# Substitutions in a minibinder against a Mycenaceae reverse transcriptase

The target is a reverse transcriptase from Mycenaceae.

Target sequence: MVKTQRHREALNSLLLSTHLLAVEILRYGDHAQPRENDRSKRVCRFCKIDVETPEHALLTCGASPEVVSLRRAFLEKLFIDAPTLRVLMDLLEPIEFFKAIIYERSTIALVAKFAYEVLEVFYETPVVRSAV

Starting binder: SVFRLALRALLRFSPDIRELVLRRLRERYERAKAAGASDDDARRRVIEVMRRIGSAASGSSSDAELPDDFDSFDEFMAYAGEFIPALESQ

In silico complex, binder last:
């Protein structure tokens, strides 16, 4: 049976900023670690260079072979189902393309599944705290 | 025309996304001009993106004729902004 509720919850976490990507979770400290006030230091746990945003995790980061493989399969299906999005991906910035695909009703289930799969990969690795 | 089909394909998206796409087409035109492209070349690059959108939306090998008679990019953008509301009424 399709696990659409888990997929919907993953997508909703990105829309509501309740996800555990570094751009959000490092806004807050805990008793063991101080918060990171400099957004530019909330870097991706895999590439360690770019800010770990939803669009970075889903669309641009190439540092995790598992994420790259998931993204390639997702984009292949996405462009079959909605060929216009191929042109939009070339035209739009990643954050803008992310907005386009999350509000497109015809592909929302595919996007939600992809979001779930990528977040599962990210959540298995701890965030990078800026001890440096 | 391909131009009309491309604009119709954009109606599938929210108004915010449609405006974003039109803004990016303007930026692509302006960036090409800033890099030294002639007005004709800058317009051609935007028209080619519209042609790709129209072809993708049709799902066919449509050979719809590209518009070639805009005197300026501002005319193109005025035409596009006027055309989208008319298509939404269908």
């Amino acid at each position: 049976m399709v696990k659409t509720q888990r997929h919907r919850e993953a997508l909703n976490s990105l829309l509501l900023s309740t996800h555990l990507l570094a751009v959000e979770i490092l806004r807050y400290g805990d008793h063991a670690q101080p918060r990171e006030n400099d957004r530019s230091k909330r870097v991706c746990r895999f590439c360690k260079i770019d800010v770990e945003t939803p669009e970075h995790a889903l669309l641009t980061c190439g540092a995790s072979p598992e994420v790259v493989s998931l993204r390639r399969a997702f984009l292949e299906k996405l462009f079959i189902d909605a060929p216009t999005l191929r042109v939009l991906m070339d035209l739009l910035e990643p954050i803008e393309f992310f907005k386009a695909i999350i509000y497109e009703r015809s592909t929302i289930a595919l996007v939600a599944k992809f979001a779930y799969e990528v977040l599962e990969v990210f959540y298995e690795t701890p965030v990078v705290r800026s001890a440096v | 025309s391909v131009f009309r089909l491309a604009l119709r394909a954009l109606l599938r998206f929210s108004p915010d996304i449609r405006e974003l796409v039109l803004r990016r087409l303007r930026e692509r035109y302006e960036r090409a001009k800033a890099a030294g492209a002639s007005d004709d070349d800058a317009r051609r690059r935007v028209i080619e993106v519209m042609r790709r959108i129209g072809s993708a939306a049709s799902g066919s090998s449509s050979d719809a004729e590209l518009p070639d008679d805009f005197d300026s990019f501002d005319e193109f953008m005025a035409y596009a902004g006027e055309f989208i509301p008319a298509l939404e009424s269908q």

Every structure and every change in binding described here is computed, not measured.

## Trial 1: isoleucine 53 to glutamine

In the isoleucine 53 to glutamine variant, predicted recognition of the target is poorer. Ile53, on the binder's third helix, rests against target Val87, and a polar amide plausibly suits that nonpolar neighbor less well. The variant cannot be placed reliably on the target, so this explanation is tentative. The starting design remains the baseline.

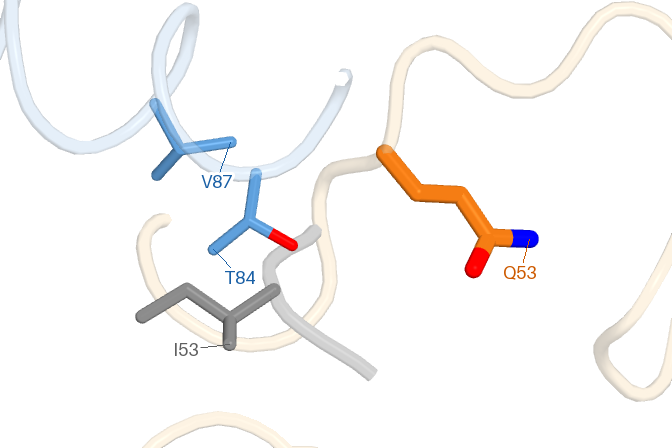
Isoleucine 53 (gray) to glutamine (orange), overlaid on the earlier design's pose, with target Thr84 and Val87 (blue). These views use one predicted model apiece and draw its polar contacts as dashes; the description keeps to bonds found in a majority of the models.

## Trial 2: phenylalanine 13 to alanine

With phenylalanine 13 to alanine, predicted affinity stays near the baseline. The binder's loop residue Phe13 lies against target Thr84, Leu85 and Leu88, whereas alanine makes no lasting contact. Elsewhere, binder Ile17 reaches target Tyr103 and binder Arg24 pairs with target Glu93, which may offset the loss. Phenylalanine stays.

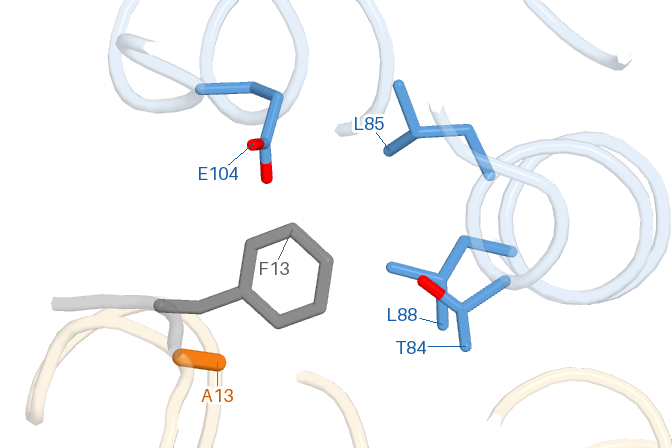
Phenylalanine 13 to alanine, with target Thr84, Leu85, Leu88 and Glu104.

## Trial 3: leucine 20 to phenylalanine

Modelled engagement of the target by the leucine 20 to phenylalanine variant intensifies greatly. On the binder's second helix, leucine touches target Leu92 and Glu96, while phenylalanine lies against target Glu96 and Lys99. Charged side chains have nonpolar stems, and a broad ring may cover these better.

Binder Val49 also meets target Leu91, although binder Glu27 comes near the like charge of target Glu93. This variant becomes the baseline.

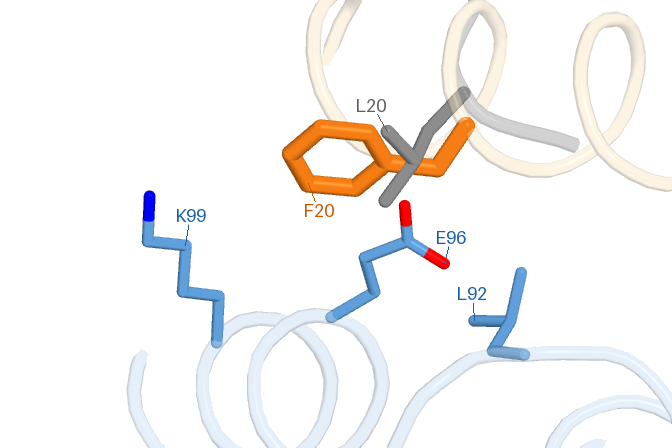
Leucine 20 to phenylalanine, with target Leu92, Glu96 and Lys99.

## Trial 4: aspartate 16 to glutamate

Aspartate 16 to glutamate appears to improve predicted binding. Asp16, on the binder's second helix, has no stable partner on the target, but glutamate forms a salt bridge with target Lys99. The charge is unchanged, so the extra methylene probably supplies the necessary reach. Binder Ala56 also gains contact with target Thr84, and binder Glu27 is no longer close to target Glu93. Glu16 joins Phe20 in the baseline.

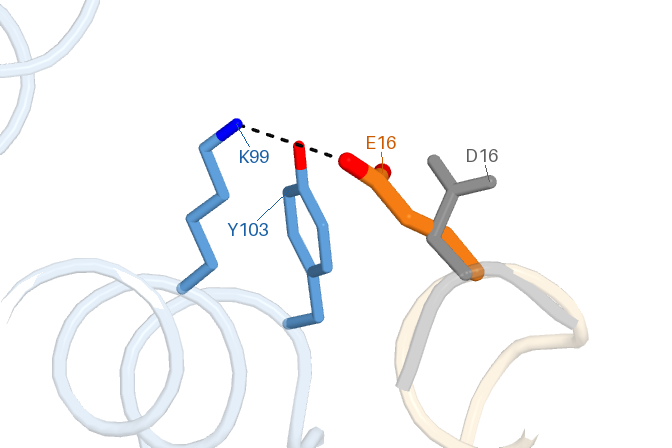
Aspartate 16 to glutamate, with target Lys99 and Tyr103.

## Trial 5: glutamate 16 to asparagine and arginine 23 to tyrosine

Following glutamate 16 to asparagine and arginine 23 to tyrosine, the complex is predicted to be less stable. The shorter, neutral asparagine loses the salt bridge to target Lys99. On the same binder helix, Arg23 only grazes target Glu96, and tyrosine finds no steady partner. Binder Ala56 also leaves target Thr84. The lost bridge is the likelier cause, but neither substitution is tested alone, and neither is kept.

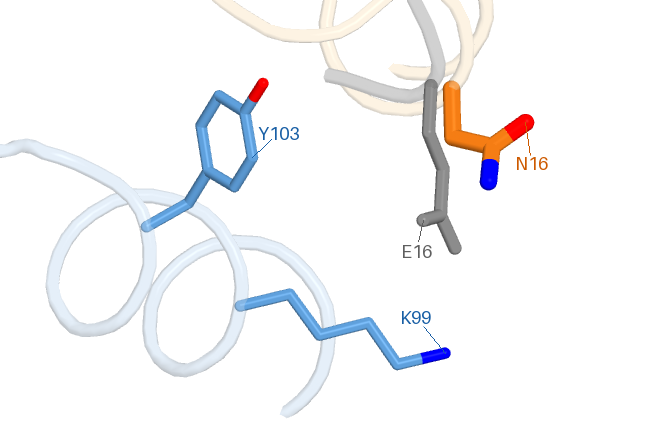
Glutamate 16 to asparagine, with target Lys99 and Tyr103.

## Trial 6: glutamate 16 to phenylalanine and arginine 28 to serine

Together, glutamate 16 to phenylalanine and arginine 28 to serine are expected to make the design bind far worse. Phenylalanine trades the salt bridge with target Lys99 for packing against target Tyr103. Arg28, on the binder's second helix, hydrogen bonds to the backbone of target Asp90 and leans on target Leu91, and the short serine does neither.

Binder Ile53 gains target Leu88, but binder Ile17, Arg24 and Leu25 lose target Lys99, Leu92 and Leu91, respectively. The helix seems to loosen along its length, though the blame cannot be divided between the substitutions. The baseline stands.

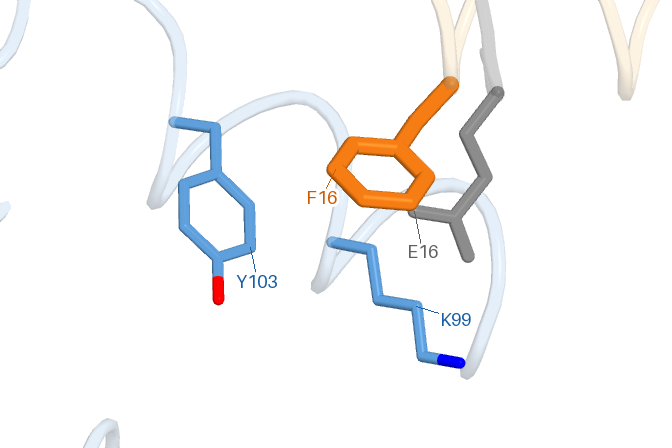
Glutamate 16 to phenylalanine, with target Lys99 and Tyr103.

## Trial 7: isoleucine 53 to leucine

In the isoleucine 53 to leucine variant, predicted recognition is intact. Leucine keeps the contact with target Val87 and adds target Thr84, without evident benefit. Taken with the glutamine result, this suggests that nonpolar character matters more here than exact branching. The baseline keeps isoleucine.

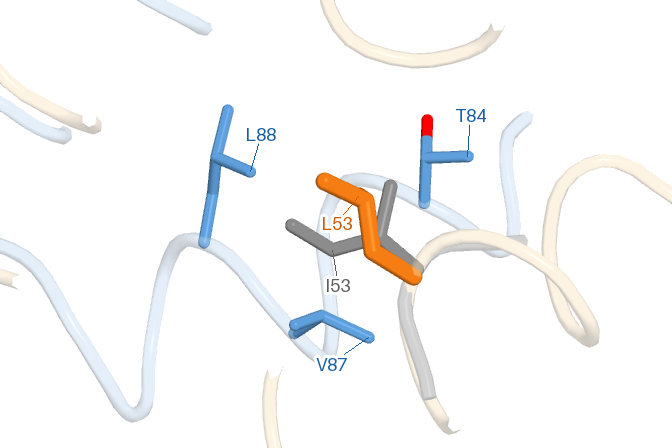
Isoleucine 53 to leucine, with target Thr84, Val87 and Leu88.

## Trial 8: arginine 52 to aspartate

After arginine 52 to aspartate, computed affinity is essentially retained. Arg52, on the binder's third helix, touches target Val87 and forms a salt bridge with target Asp90. Aspartate keeps only the packing. Since even charge reversal is tolerated, this bridge probably contributes little, as is common for ion pairs exposed to water. Arginine stays.

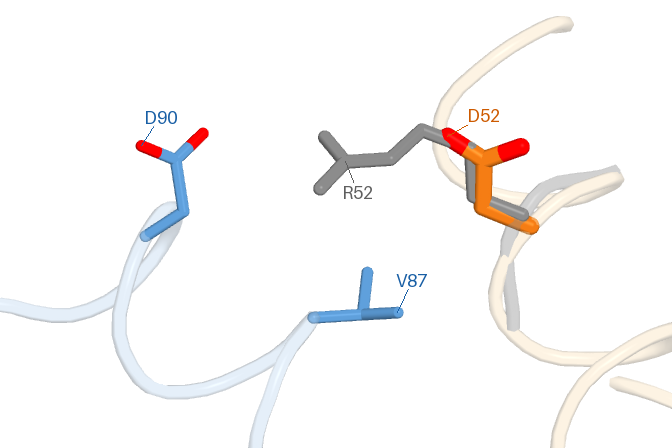
Arginine 52 to aspartate, with target Val87 and Asp90.

## Trial 9: alanine 56 to histidine and alanine 57 to glutamine

Modelled engagement persists about unchanged with alanine 56 to histidine and alanine 57 to glutamine. On the binder's third helix, Ala56 sits against target Pro83 and Thr84, and histidine retains only the proline. Binder Ala57 brushes target Thr84, while glutamine has no persistent contact. This edge seems to accept larger side chains without rewarding them, and both alanines remain.

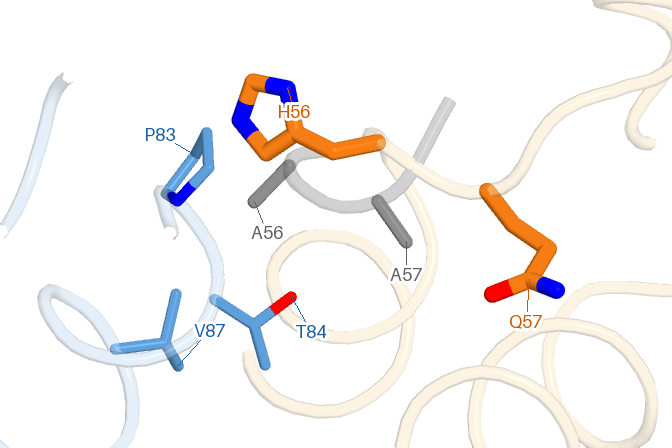
Alanine 56 to histidine and alanine 57 to glutamine, with target Pro83, Thr84 and Val87.

## Trial 10: isoleucine 17 to threonine

Isoleucine 17 to threonine appears to have little effect on predicted binding. Ile17, on the binder's second helix, contacts target Lys99 and Ala100, and threonine holds only the alanine. Threonine is smaller and more polar, but its similar branching may preserve enough of the fit. It is not carried forward.

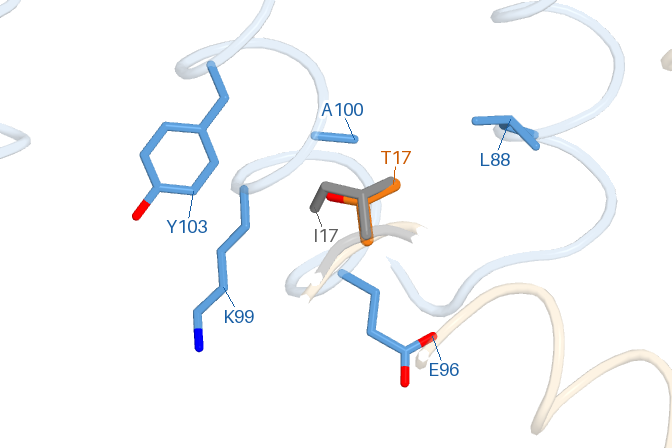
Isoleucine 17 to threonine, with target Leu88, Glu96, Lys99, Ala100 and Tyr103.

## Trial 11: leucine 5 to alanine

Following leucine 5 to alanine, the modelled complex is about equally stable. This position lies on the binder's first helix, and neither side chain engages the target consistently, which fits the neutral result. The baseline is unchanged.

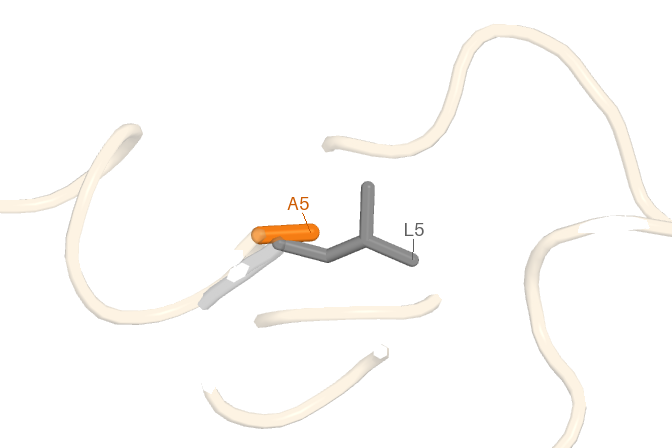
Leucine 5 to alanine, with no target residue near enough to draw.

## Trial 12: arginine 52 to lysine

With arginine 52 to lysine, the design is expected to bind much as before. Lysine stays against target Val87 but, despite its positive charge, does not bridge to target Asp90. As with aspartate, the bridge looks dispensable. The baseline keeps arginine.

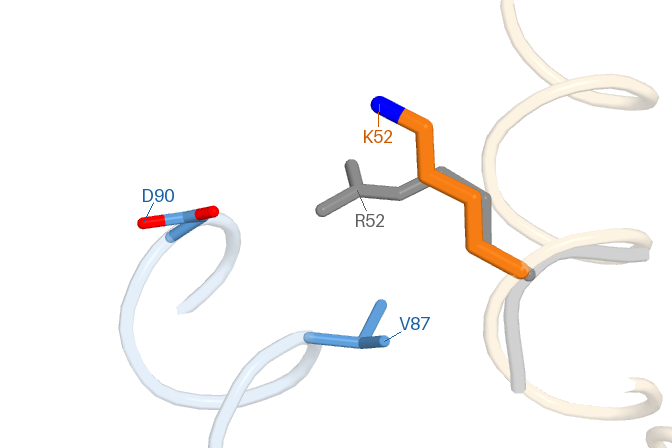
Arginine 52 to lysine, with target Val87 and Asp90.

## Trial 13: arginine 52 to isoleucine and alanine 57 to proline

In the variant combining arginine 52 to isoleucine and alanine 57 to proline, predicted recognition is poorer. Isoleucine keeps target Val87 and loses the bridge to target Asp90, while proline gives up a faint contact with target Thr84. Binder Arg28 and Val49 also stop packing against target Leu91, and binder Ile53 leaves target Val87.

Losing the bridge is harmless in earlier trials, so suspicion falls on proline, which lacks a backbone amide hydrogen and can distort a helix. That remains an inference, because neither substitution is isolated. Both are discarded.

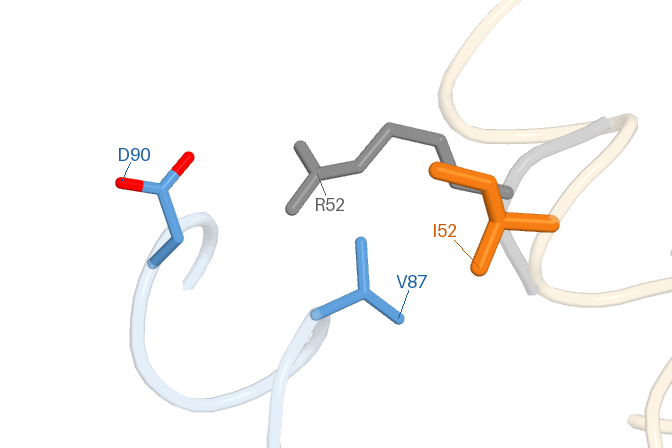
Arginine 52 to isoleucine, with target Val87 and Asp90.

## Trial 14: arginine 12 to serine

With arginine 12 to serine, computed affinity holds near the baseline. Arg12, on the binder's first helix, only skims target Thr84 and Glu104, and serine makes no lasting contact. A hydrogen bond appears between binder Glu16 and target Tyr103 without a clear net gain. Serine is not adopted.

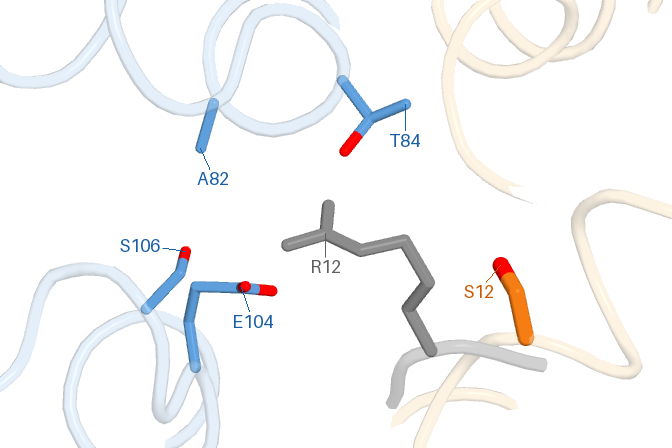
Arginine 12 to serine, with target Ala82, Thr84, Glu104 and Ser106.

## Trial 15: leucine 10 to tyrosine and arginine 12 to asparagine

Predicted engagement intensifies with leucine 10 to tyrosine and arginine 12 to asparagine. On the binder's first helix, Leu10 lightly touches target Leu88, as Arg12 does target Thr84 and Glu104, yet neither replacement contacts the target steadily. Binder Glu16 gains a hydrogen bond to target Tyr103, and binder Phe13 loses target Leu85.

The same hydrogen bond accompanies the neutral serine trial, so the contacts do not explain this improvement. Both substitutions enter the baseline, and neither can be credited alone.

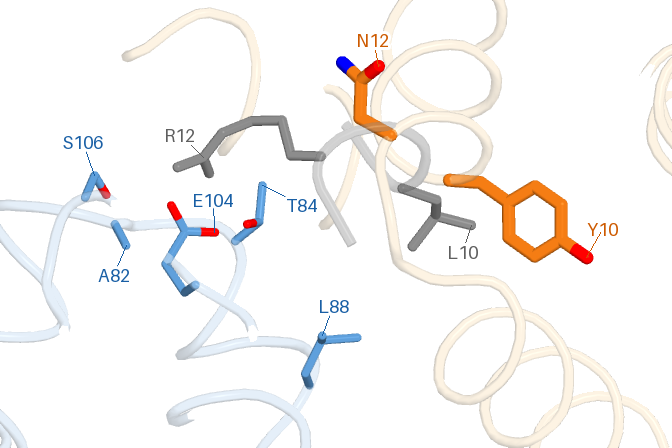
Leucine 10 to tyrosine and arginine 12 to asparagine, with target Ala82, Thr84, Leu88, Glu104 and Ser106.

## Trial 16: glutamate 16 to arginine

Glutamate 16 to arginine appears to impair predicted binding severely. Glutamate pairs with target Lys99 and hydrogen bonds to target Tyr103, whereas arginine loses these interactions and sets a positive charge beside the lysine. Binder Ile17 also leaves those target residues, and binder Arg28 loses its hydrogen bond to the backbone of target Asp90. Repulsion in place of attraction plausibly unsettles the second helix. Glutamate stays.

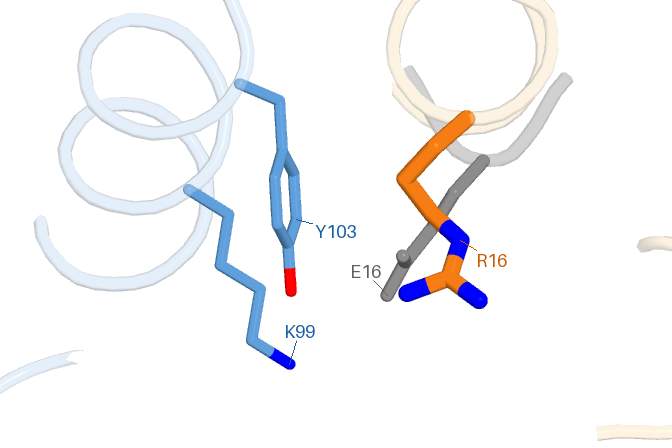
Glutamate 16 to arginine, with target Lys99 and Tyr103.

## The final design

The best design comes from trial 15 and carries leucine 10 to tyrosine, arginine 12 to asparagine, aspartate 16 to glutamate and leucine 20 to phenylalanine. It is predicted to bind far better than the start, and its interface is modelled with confidence.

Final binder: SVFRLALRAYLNFSPEIREFVLRRLRERYERAKAAGASDDDARRRVIEVMRRIGSAASGSSSDAELPDDFDSFDEFMAYAGEFIPALESQ

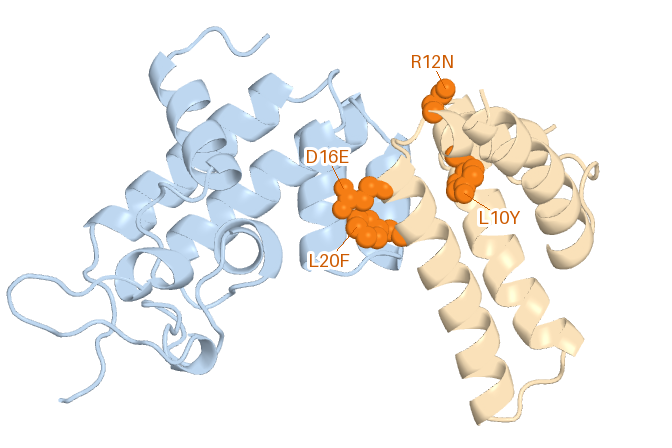
The final complex, with the target pale blue, the binder pale orange and the side chains that differ from the start as orange spheres.

## What this target wants from a binder

The predictions favor a second helix that meets target Lys99 with both charge and packing. Binder position 16 does best with glutamate, which is acidic and long enough to reach. Position 20 prefers phenylalanine to leucine, laying a ring against target Glu96 and Lys99.

Binder Val21, Arg24, Leu25, Arg28 and Val49 gather around target Leu91, with Arg24 also pairing with target Glu96, although none of these binder residues is tested alone. Against target Val87, the predictions favor a nonpolar isoleucine or leucine at binder position 53. They also favor binder Tyr10 and Asn12 together, for unclear reasons.

Binder positions 5, 13, 17, 52 and 56 each tolerate some change, so a visible contact need not be an important one. Above all, the predictions argue against positive charge at binder position 16. Less certainly, they argue against a polar side chain at 53 and, from paired substitutions only, against a neutral residue at 16, a short one at 28 or proline within the third helix.